Antibody substitutions against small nuclear ribonucleoprotein G

The target is eukaryotic small nuclear ribonucleoprotein G: MSQPPELKKFMDKKLSLKLHGGRHVQGILWGFDPFVNLVIDECVEMTTSGQQNNIGMVVIQRNGIIMLEALERV

The starting antibody Fv, numbered sequentially along each chain: VH: QVQLVQSGAEVKKPGASVKVSCKASGYTLYLDTFHWVRQAPGQGLEWMGRILPSLGLIKYAPRLQDRVTMTRDTSTSTVYMELSSLRSEDTAVYYCARTPPVTSEYWGQGTTVTVSS VL: DVVMTQSPLSLPVTLGQPASISCKSSQSLLFSPNINLLNWFQQRPGQSPRRLIYEASKRASGVPDRFSGSGSGTDFTLKISRVEAEDVGVYYCMQKLHNPYTFGQGTRLEIK

Co-folded model of the target and the binder:
């Protein structure tokens, strides 16, 4: 498994994450481990209908992420 | 039913340290976060930091980060807050609070820490 | 740090009358189009704080429907439609979008 990108600059920033399976979430980067996981606080899933479901704090595996974008200046 | 039970009141001299415990009883979730909040006499609330015990992730309020240490013991469902180099202005009631992801929070009963010479 | 400013700081109210507390944030608390990360807490005399409202407008479990929250962005309001004796205490807003989390200075509600 390759080393993750430098995530420290994204700490405490709102992120947009496109996940495998067509899911799109936004949340605040709470923490990460160097190899596998991101911990996202206030994770809100954006449905195709425009509904927003706050699912709280989640762990998202890095290999499940298609795209990661900061929604604030880093 | 979740309850948070904190350790008893403490009286300390300036320059000492205090360690307050907060034991969670009942079922807790893998991603439950515990917060420490203090309240000086007649004053408002101050957030001190939070800990995610399952992963050992901790954030401290920047104003306190040089003096506060938060730890956990997952085998006993207990979180700890230690404040060092105590000053008289650290006299306060110290609360722990458990936050499930979206719903109800639970608060401990508070631990009075008095710092006097 | 995000500054949370409450008004009034002291709120004497006649039993059965409405009460309204304002909270203004120095930064936007809008996390997504309909979600503001703003909590309201009640602290009765001698007790631990209790969360009343989360996400600006959602009542926590067990909170009476006479409590309601509204607002978005930087301006928020807690309302009590009919004040009861048990509502005496101090009310705090708190933001949880920006690190560190910060509370307003509190509004003391008392029966006059």
């Amino acid at each position: 498994m390759s080393q993750p990108p430098e995530l420290k600059k994204f700490m405490d920033k709102k992120l947009s994450l496109k996940l495998h399976g067509g899911r799109h979430v936004q949340g605040i980067l709470w923490g990460f481990d160097p190899f596998v996981n991101l911990v996202i606080d206030e994770c809100v899933e954006m449905t195709t209908s425009g509904q927003q479901n706050n699912i709280g704090m989640v762990v998202i595996q890095r290999n499940g992420i298609i795209m990661l974008e900061a929604l604030e200046r880093v | 039913q979740v309850q948070l039970v904190q350790s008893g009141a403490e009286v300390k001299k300036p320059g000492a340290s205090v360690k307050v415990s907060c034991k969670a009883s009942g079922y807790t979730l893998y991603l439950d976060t515990f917060h420490w909040v203090r309240q000086a006499p007649g004053q408002g609330l101050e957030w001190m930091g939070r800990i995610l015990p399952s992963l050992g992730l901790i954030k401290y309020a920047p104003r306190l980060q040089d003096r506060v240490t938060m730890t956990r013991d997952t085998s006993t469902s207990t979180v700890y807050m230690e404040l060092s180099s105590l000053r008289s202005e650290d006299t306060a009631v110290y609360y722990c609070a458990r936050t499930p992801p979206v719903t109800s929070e639970y608060w401990g009963q508070g631990t009075t820490v008095t710092v006097s010479s | 740090d995000v500054v949370m400013t409450q008004s009034p700081l002291s709120l004497p109210v006649t039993l059965g009358q409405p009460a309204s507390i304002s909270c203004k944030s120095s930064q936007s608390l809008l996390f997504s189009p309909n979600i503001n990360l703003l909590n309201w807490f009640q602290q009765r005399p001698g007790q631990s704080p209790r969360r009343l409202i989360y996400e600006a407008s959602k009542r926590a479990s067990g909170v009476p429907d006479r409590f309601s929250g509204s607002g978005s962005g930087t301006d928020f309001t807690l309302k009590i439609s009919r004040v009861e004796a048990e509502d005496v205490g101090v009310y705090y807003c708190m933001q949880k979008l920006h690190n560190p989390y910060t509370f307003g200075q509190g509004t003391r509600l008392e029966i006059k």

All structures and binding effects here are computed predictions, and none is an experimental result.

Trial 1. What does heavy-chain Leu52Tyr/light-chain Phe31Ile do to the starting design?

Prediction: Binding is essentially unchanged, so the starting design remains the current lead. Tyr52 keeps target Trp30 and Met57 and adds Val39. Ile31 retains most of the phenylalanine's packing but loses target Glu42 and a backbone hydrogen bond to Lys14, which light-chain Leu30 now supplies. Gains and losses may cancel.

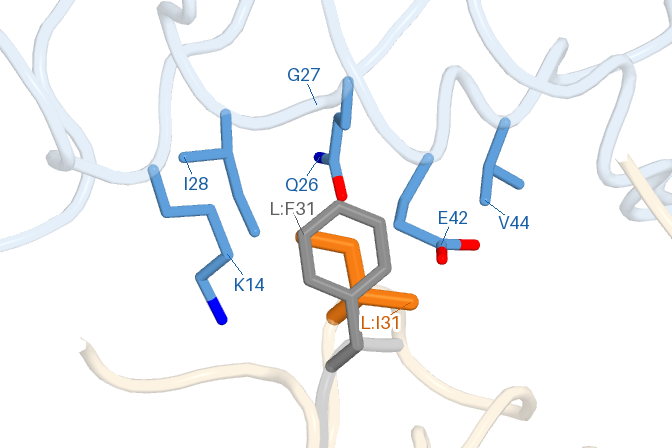
Light-chain Phe31Ile, old side chain gray and new orange, with target Lys14, Ile28, Glu42 and Val44 in blue. Each close-up shows one of several predicted models, with close polar atoms joined by dashes; only those that persist from model to model count as bonds in the text.

Trial 2. How does heavy-chain Leu29Ser/light-chain Leu29Val compare?

Prediction: Binding stays about the same. Neither position has a steady target contact before or after substitution, which may explain the tolerance.

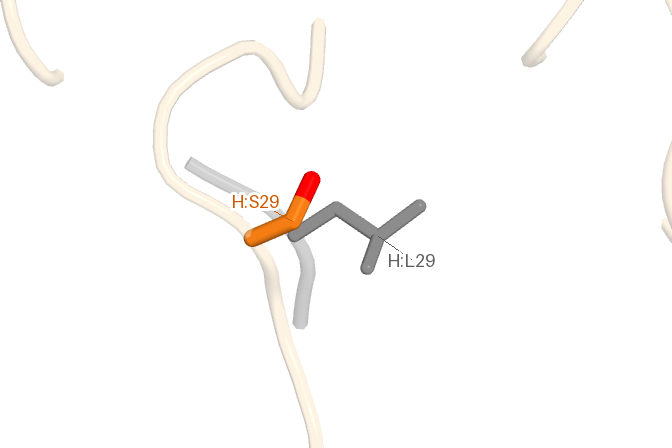
Heavy-chain Leu29Ser, with no target residue near enough to draw.

Trial 3. What follows from heavy-chain Leu29Phe/light-chain Pro33Thr?

Prediction: Binding is effectively unchanged. Phe29 makes no lasting contact, while Thr33 trades proline's packing against target Gln52 for a backbone hydrogen bond to it, apparently an even exchange.

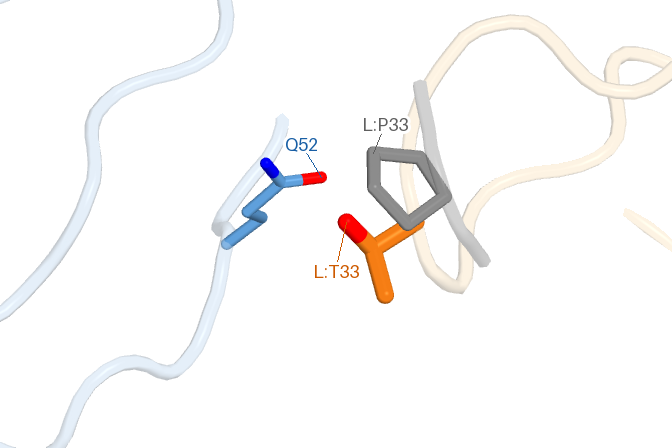
Light-chain Pro33Thr beside target Gln52.

Trial 4. What is the effect of heavy-chain Arg50Gln/light-chain Leu37Phe?

Prediction: The pair leaves binding about level. Gln50 gives up the salt bridge to target Asp41 but still lies against Trp30 and now hydrogen-bonds to it, possibly compensating. Phe37 meets target Glu42 as leucine does.

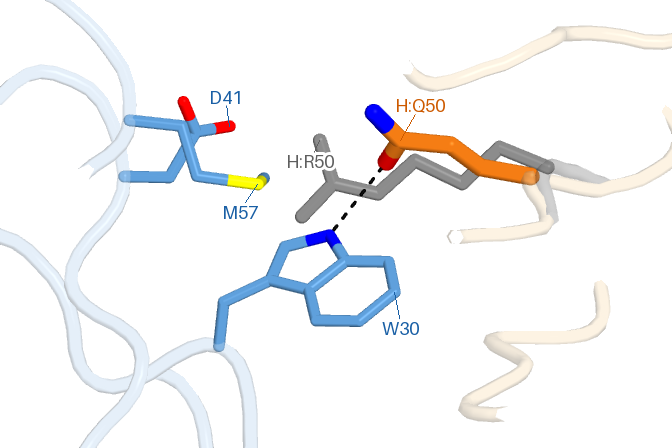
Heavy-chain Arg50Gln with target Trp30, Asp41 and Met57.

Trial 5. How does light-chain Ile35Leu/Glu55Asn fare?

Prediction: Binding is reduced. Ile35 rests against target Val44, whereas leucine only grazes it. Asn55 removes a negative charge near target Glu42 but forfeits the hydrogen bond to Asn54. The lost contacts seem to outweigh any relief from repulsion.

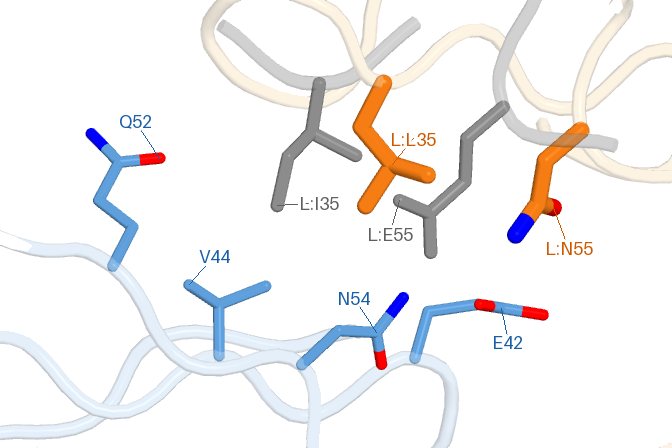
Light-chain Ile35Leu/Glu55Asn with target Glu42, Val44, Gln52 and Asn54.

Trial 6. What happens with light-chain Ser32Thr/His98Lys?

Prediction: Binding is improved, and this variant becomes the current lead. In CDR-L1, Thr32 keeps serine's hydrogen bond to target Gln52 and, with an extra methyl group, adds packing against Gln26, Val44 and Met46. In CDR-L3, where histidine has no steady contact, Lys98 forms a salt bridge with target Glu72. Light-chain Asn34 and Ile35 also engage target Gln52. Either substitution, or both, could account for the gain.

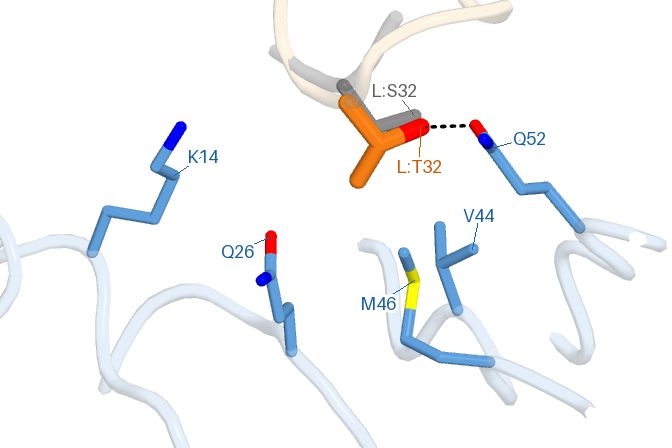
Light-chain Ser32Thr with target Gln26, Val44, Met46 and Gln52.

Trial 7. What does heavy-chain Arg50Tyr/Leu55Phe do to the current lead?

Prediction: Binding is greatly reduced. Tyr50 exchanges the salt bridge to target Asp41 for a hydrogen bond to Trp30, and Phe55 gains packing against target Val39 and Val59. Gln50 makes the same exchange without penalty, so the contacts alone do not explain this drop. The new rings may crowd CDR-H2.

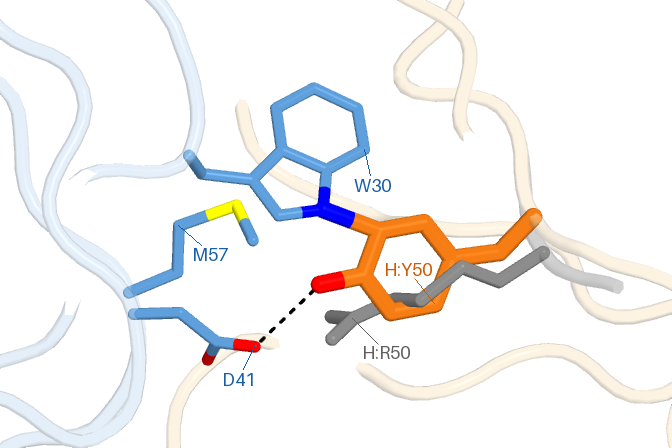
Heavy-chain Arg50Tyr with target Trp30, Asp41 and Met57.

Trial 8. How does the current lead respond to heavy-chain Thr33Ala/light-chain Pro33Leu?

Prediction: These substitutions reduce binding. Ala33 touches target Trp30 instead of Met57, and Leu33 scarcely reaches target Gln52, proline's packing partner. Heavy-chain Arg50 also switches its salt bridge from target Asp41 to Asp12. A poorer fit on either chain could be responsible.

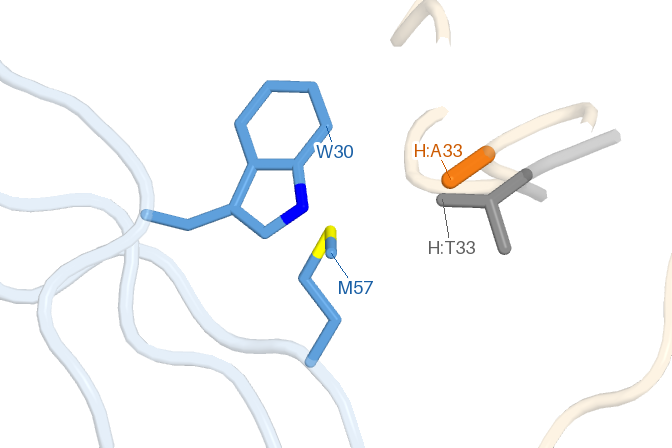
Heavy-chain Thr33Ala beside target Trp30 and Met57.

Trial 9. What comes of light-chain Lys96His/Leu97Gln?

Prediction: Binding is improved, and both substitutions join the current lead. His96 replaces lysine's salt bridge to target Glu42 with a hydrogen bond, while Gln97, like leucine, only brushes target Ile28. These CDR-L3 contacts offer no clear reason for the gain.

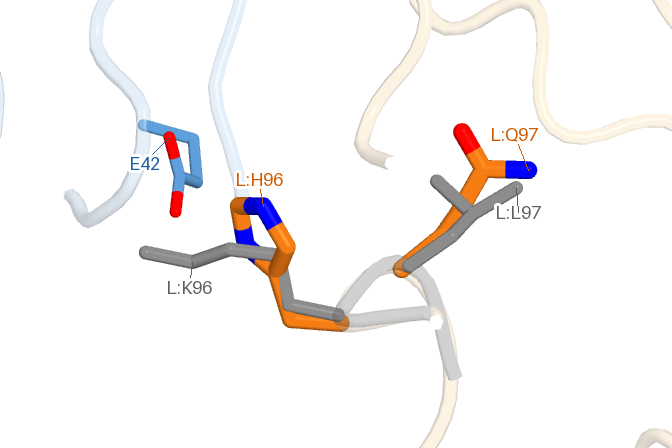
Light-chain Lys96His/Leu97Gln with target Glu42.

Trial 10. Where does heavy-chain Arg50Ala/Leu52Arg leave binding?

Prediction: It is sharply reduced. Ala50 cannot form the salt bridge to target Asp41, and Arg52 loses leucine's contact with target Trp30. CDR-H1 also loses packing against target Met57, Val58 and Val59. Removing a long side chain and moving its charge onto a nonpolar patch plausibly disturbs both loops.

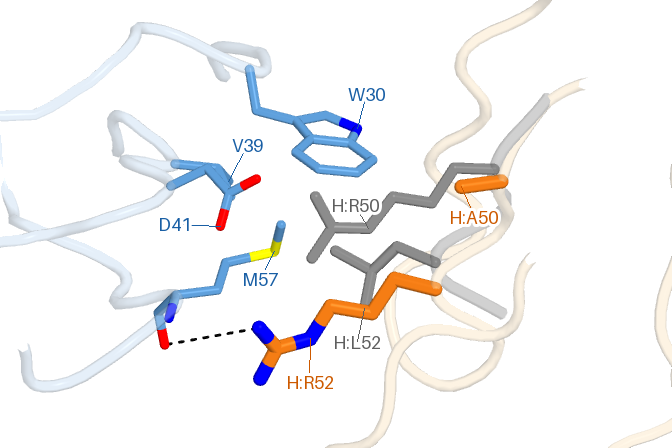
Heavy-chain Arg50Ala/Leu52Arg with target Trp30, Val39, Asp41 and Met57.

Trial 11. What is expected of heavy-chain Thr33Met/Lys59Met?

Prediction: A large reduction in binding results. Met33 keeps target Met57 and adds Trp30, but Met59 loses the salt bridge to target Asp12 and most of lysine's contact with Trp30. The missing positive charge is a likely contributor, though its effect is not isolated.

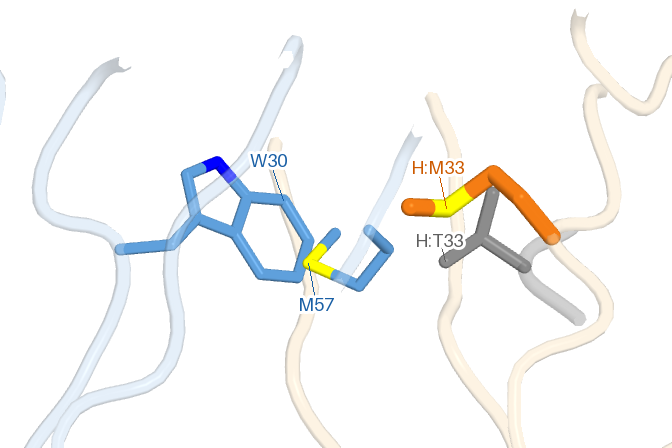
Heavy-chain Thr33Met beside target Trp30 and Met57.

Trial 12. How does heavy-chain Leu31Trp/Pro101His perform?

Prediction: Binding is reduced. Trp31 retains target Val59 but loses Val58. In CDR-H3, His101 gives up proline's faint contacts with target Ile55, Gly56 and Met57. Proline restricts the backbone, so replacing it may also alter the loop's shape.

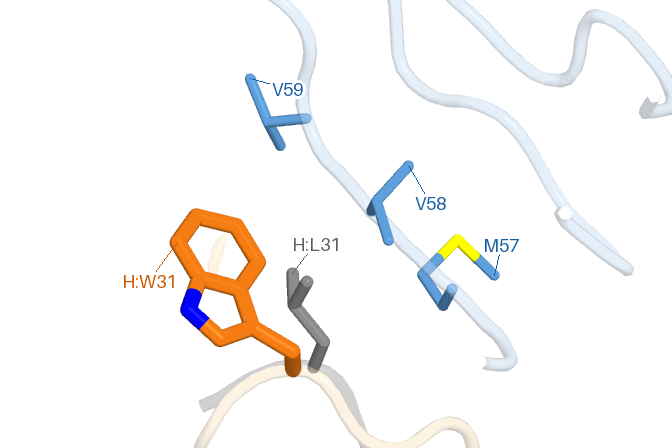
Heavy-chain Leu31Trp with target Met57, Val58 and Val59.

Trial 13. What follows from light-chain Phe31Gln/Pro33Asp?

Prediction: Binding is greatly reduced, and the antibody cannot be placed reliably on the target, leaving its new contacts unknown. In the current lead, Phe31 covers target Lys14, Gly27, Ile28, Glu42 and Val44, and Pro33 meets target Gln52. Since Ile31 is tolerated, that broad patch may need a hydrophobic partner, although the charge on Asp33 could also matter.

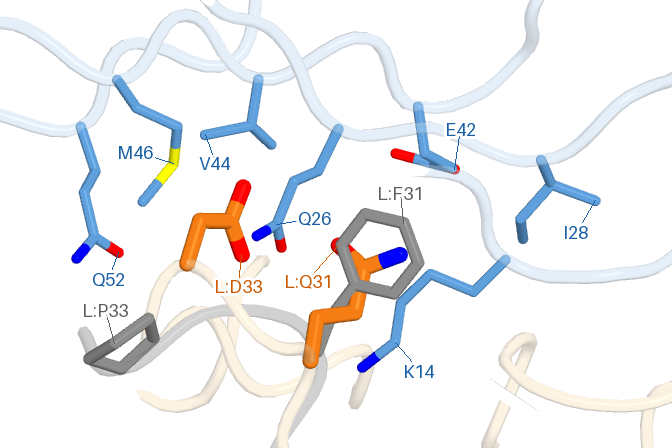
Light-chain Phe31Gln/Pro33Asp overlaid on the earlier design's pose, with target Lys14, Ile28, Glu42, Val44 and Gln52.

Trial 14. What does heavy-chain Pro101Val/light-chain Ile35Asn do?

Prediction: The pair reduces binding substantially. Val101 loses proline's glancing contacts, and polar Asn35 only skims target Val44 and Gln52, where isoleucine packs. Light-chain Asn34 also releases target Gln52. Together with the Leu35 variant, this suggests that isoleucine's shape matters, though losing proline may contribute.

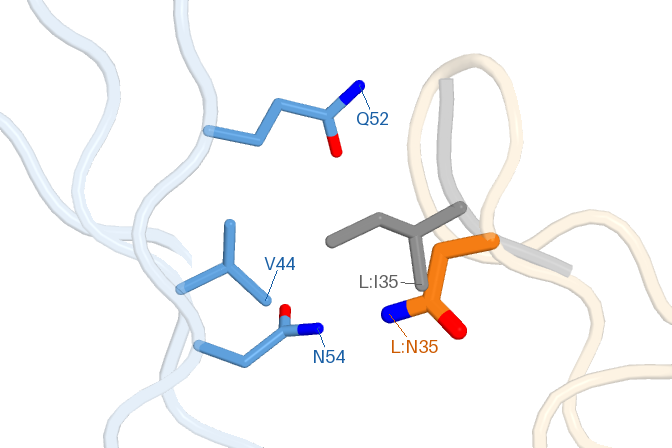
Light-chain Ile35Asn with target Val44, Gln52 and Asn54.

Trial 15. How does heavy-chain Leu31Phe/light-chain Leu37Asp compare with the current lead?

Prediction: Binding is reduced. Phe31 keeps target Val58 and Val59 and adds Met57. Asp37, however, replaces packing against target Glu42 with a nearby negative charge, and light-chain His96 loses its hydrogen bond to that glutamate. Repulsion is a plausible cause.

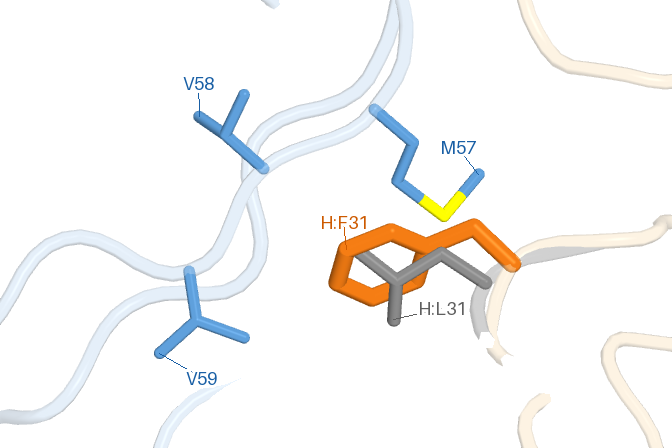
Heavy-chain Leu31Phe with target Met57, Val58 and Val59.

Trial 16. What is the effect of heavy-chain Lys59Ile/light-chain Asn34His?

Prediction: Reduced binding is expected. His34 preserves asparagine's packing and backbone hydrogen bond with target Gln52. Ile59 still touches target Trp30 but cannot pair with the charge on Asp12. Met59 shares that loss, suggesting that the salt bridge is valuable.

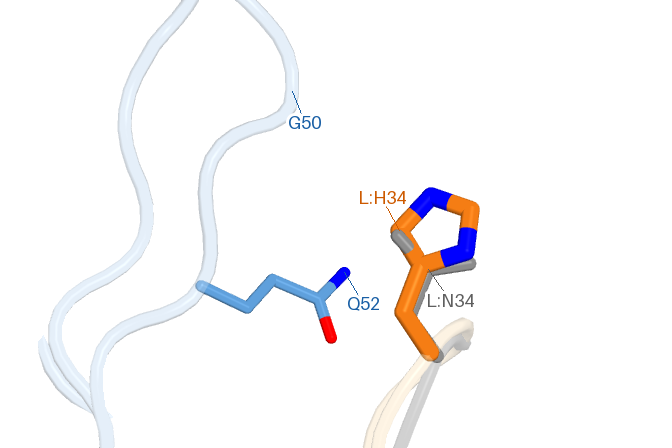
Light-chain Asn34His beside target Gly50 and Gln52.

Trial 17. What happens with heavy-chain Leu57Val/light-chain Leu30Tyr?

Prediction: Binding is reduced. The shorter Val57 keeps target Trp30 but no longer reaches Val39, while Tyr30, like leucine, hardly meets target Lys14. Light-chain Thr32 also loses target Met46. Sparser nonpolar packing may explain the decline.

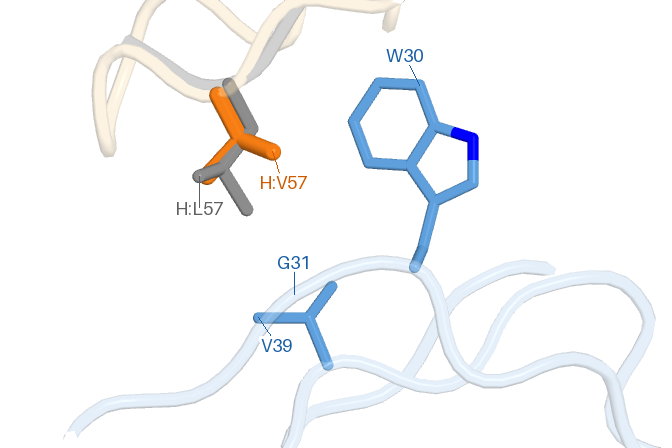
Heavy-chain Leu57Val with target Trp30, Gly31 and Val39.

Trial 18. How does heavy-chain Leu57Ile/light-chain Thr32Leu fare?

Prediction: Binding is strongly reduced. Ile57, branched near the backbone like valine, also loses target Val39. Leu32 lacks threonine's hydroxyl and loses both the hydrogen bond to target Gln52 and packing against Met46. Light-chain Pro33 and Asn34 lose their hold on that glutamine too, suggesting a wider loosening of CDR-L1.

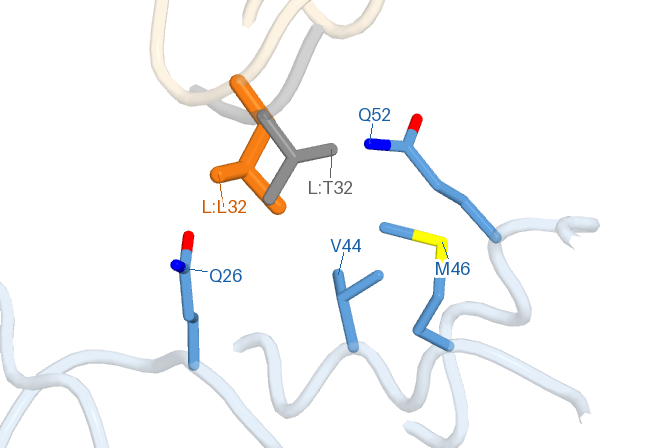
Light-chain Thr32Leu with target Gln26, Val44, Met46 and Gln52.

The best design overall comes from trial 9 and carries light-chain Ser32Thr/Lys96His/Leu97Gln/His98Lys. Its predicted binding is greatly improved over the start, and its interface is modelled with moderate confidence.

Its sequence is: VH: QVQLVQSGAEVKKPGASVKVSCKASGYTLYLDTFHWVRQAPGQGLEWMGRILPSLGLIKYAPRLQDRVTMTRDTSTSTVYMELSSLRSEDTAVYYCARTPPVTSEYWGQGTTVTVSS VL: DVVMTQSPLSLPVTLGQPASISCKSSQSLLFTPNINLLNWFQQRPGQSPRRLIYEASKRASGVPDRFSGSGSGTDFTLKISRVEAEDVGVYYCMQHQKNPYTFGQGTRLEIK

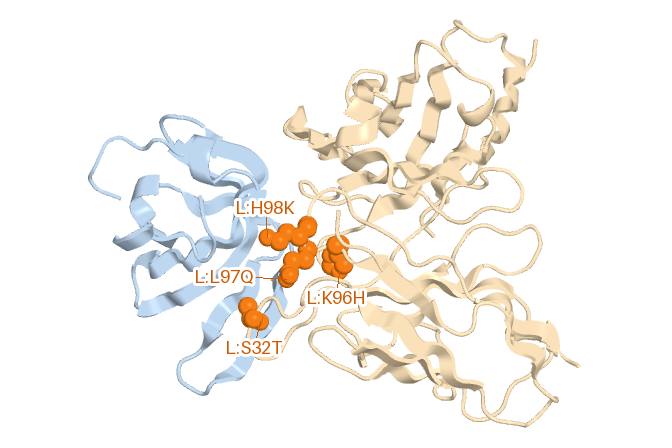
The final complex, target pale blue and antibody pale orange, with side chains that differ from the start as orange spheres.

On the light chain, the predictions favor a hydrophobic residue at 31 over target Ile28 and Val44, a threonine at 32 that both packs and hydrogen-bonds to target Gln52, and isoleucine at 35 against target Val44. They also favor a nonpolar residue at 37 and hydrogen-bonding His96 beside target Glu42, with Gln97 alongside and a positive Lys98 facing target Glu72. Because substitutions come in pairs, these individual preferences are inferences.

On the heavy chain, the predictions favor leucines at 31, 52 and 57 over the nonpolar target surface of Trp30, Val39 and Met57 to Val59, with Thr33 and Pro101 retained. Lys59 and Arg50 complement target Asp12 and Asp41, although glutamine is tolerated at 50. The predictions argue against paired aromatic residues at heavy-chain 50 and 55, shifting arginine from heavy-chain 50 to 52, removing the charge at heavy-chain 59, making light-chain 31 and 33 polar together, and placing an acidic side chain beside target Glu42.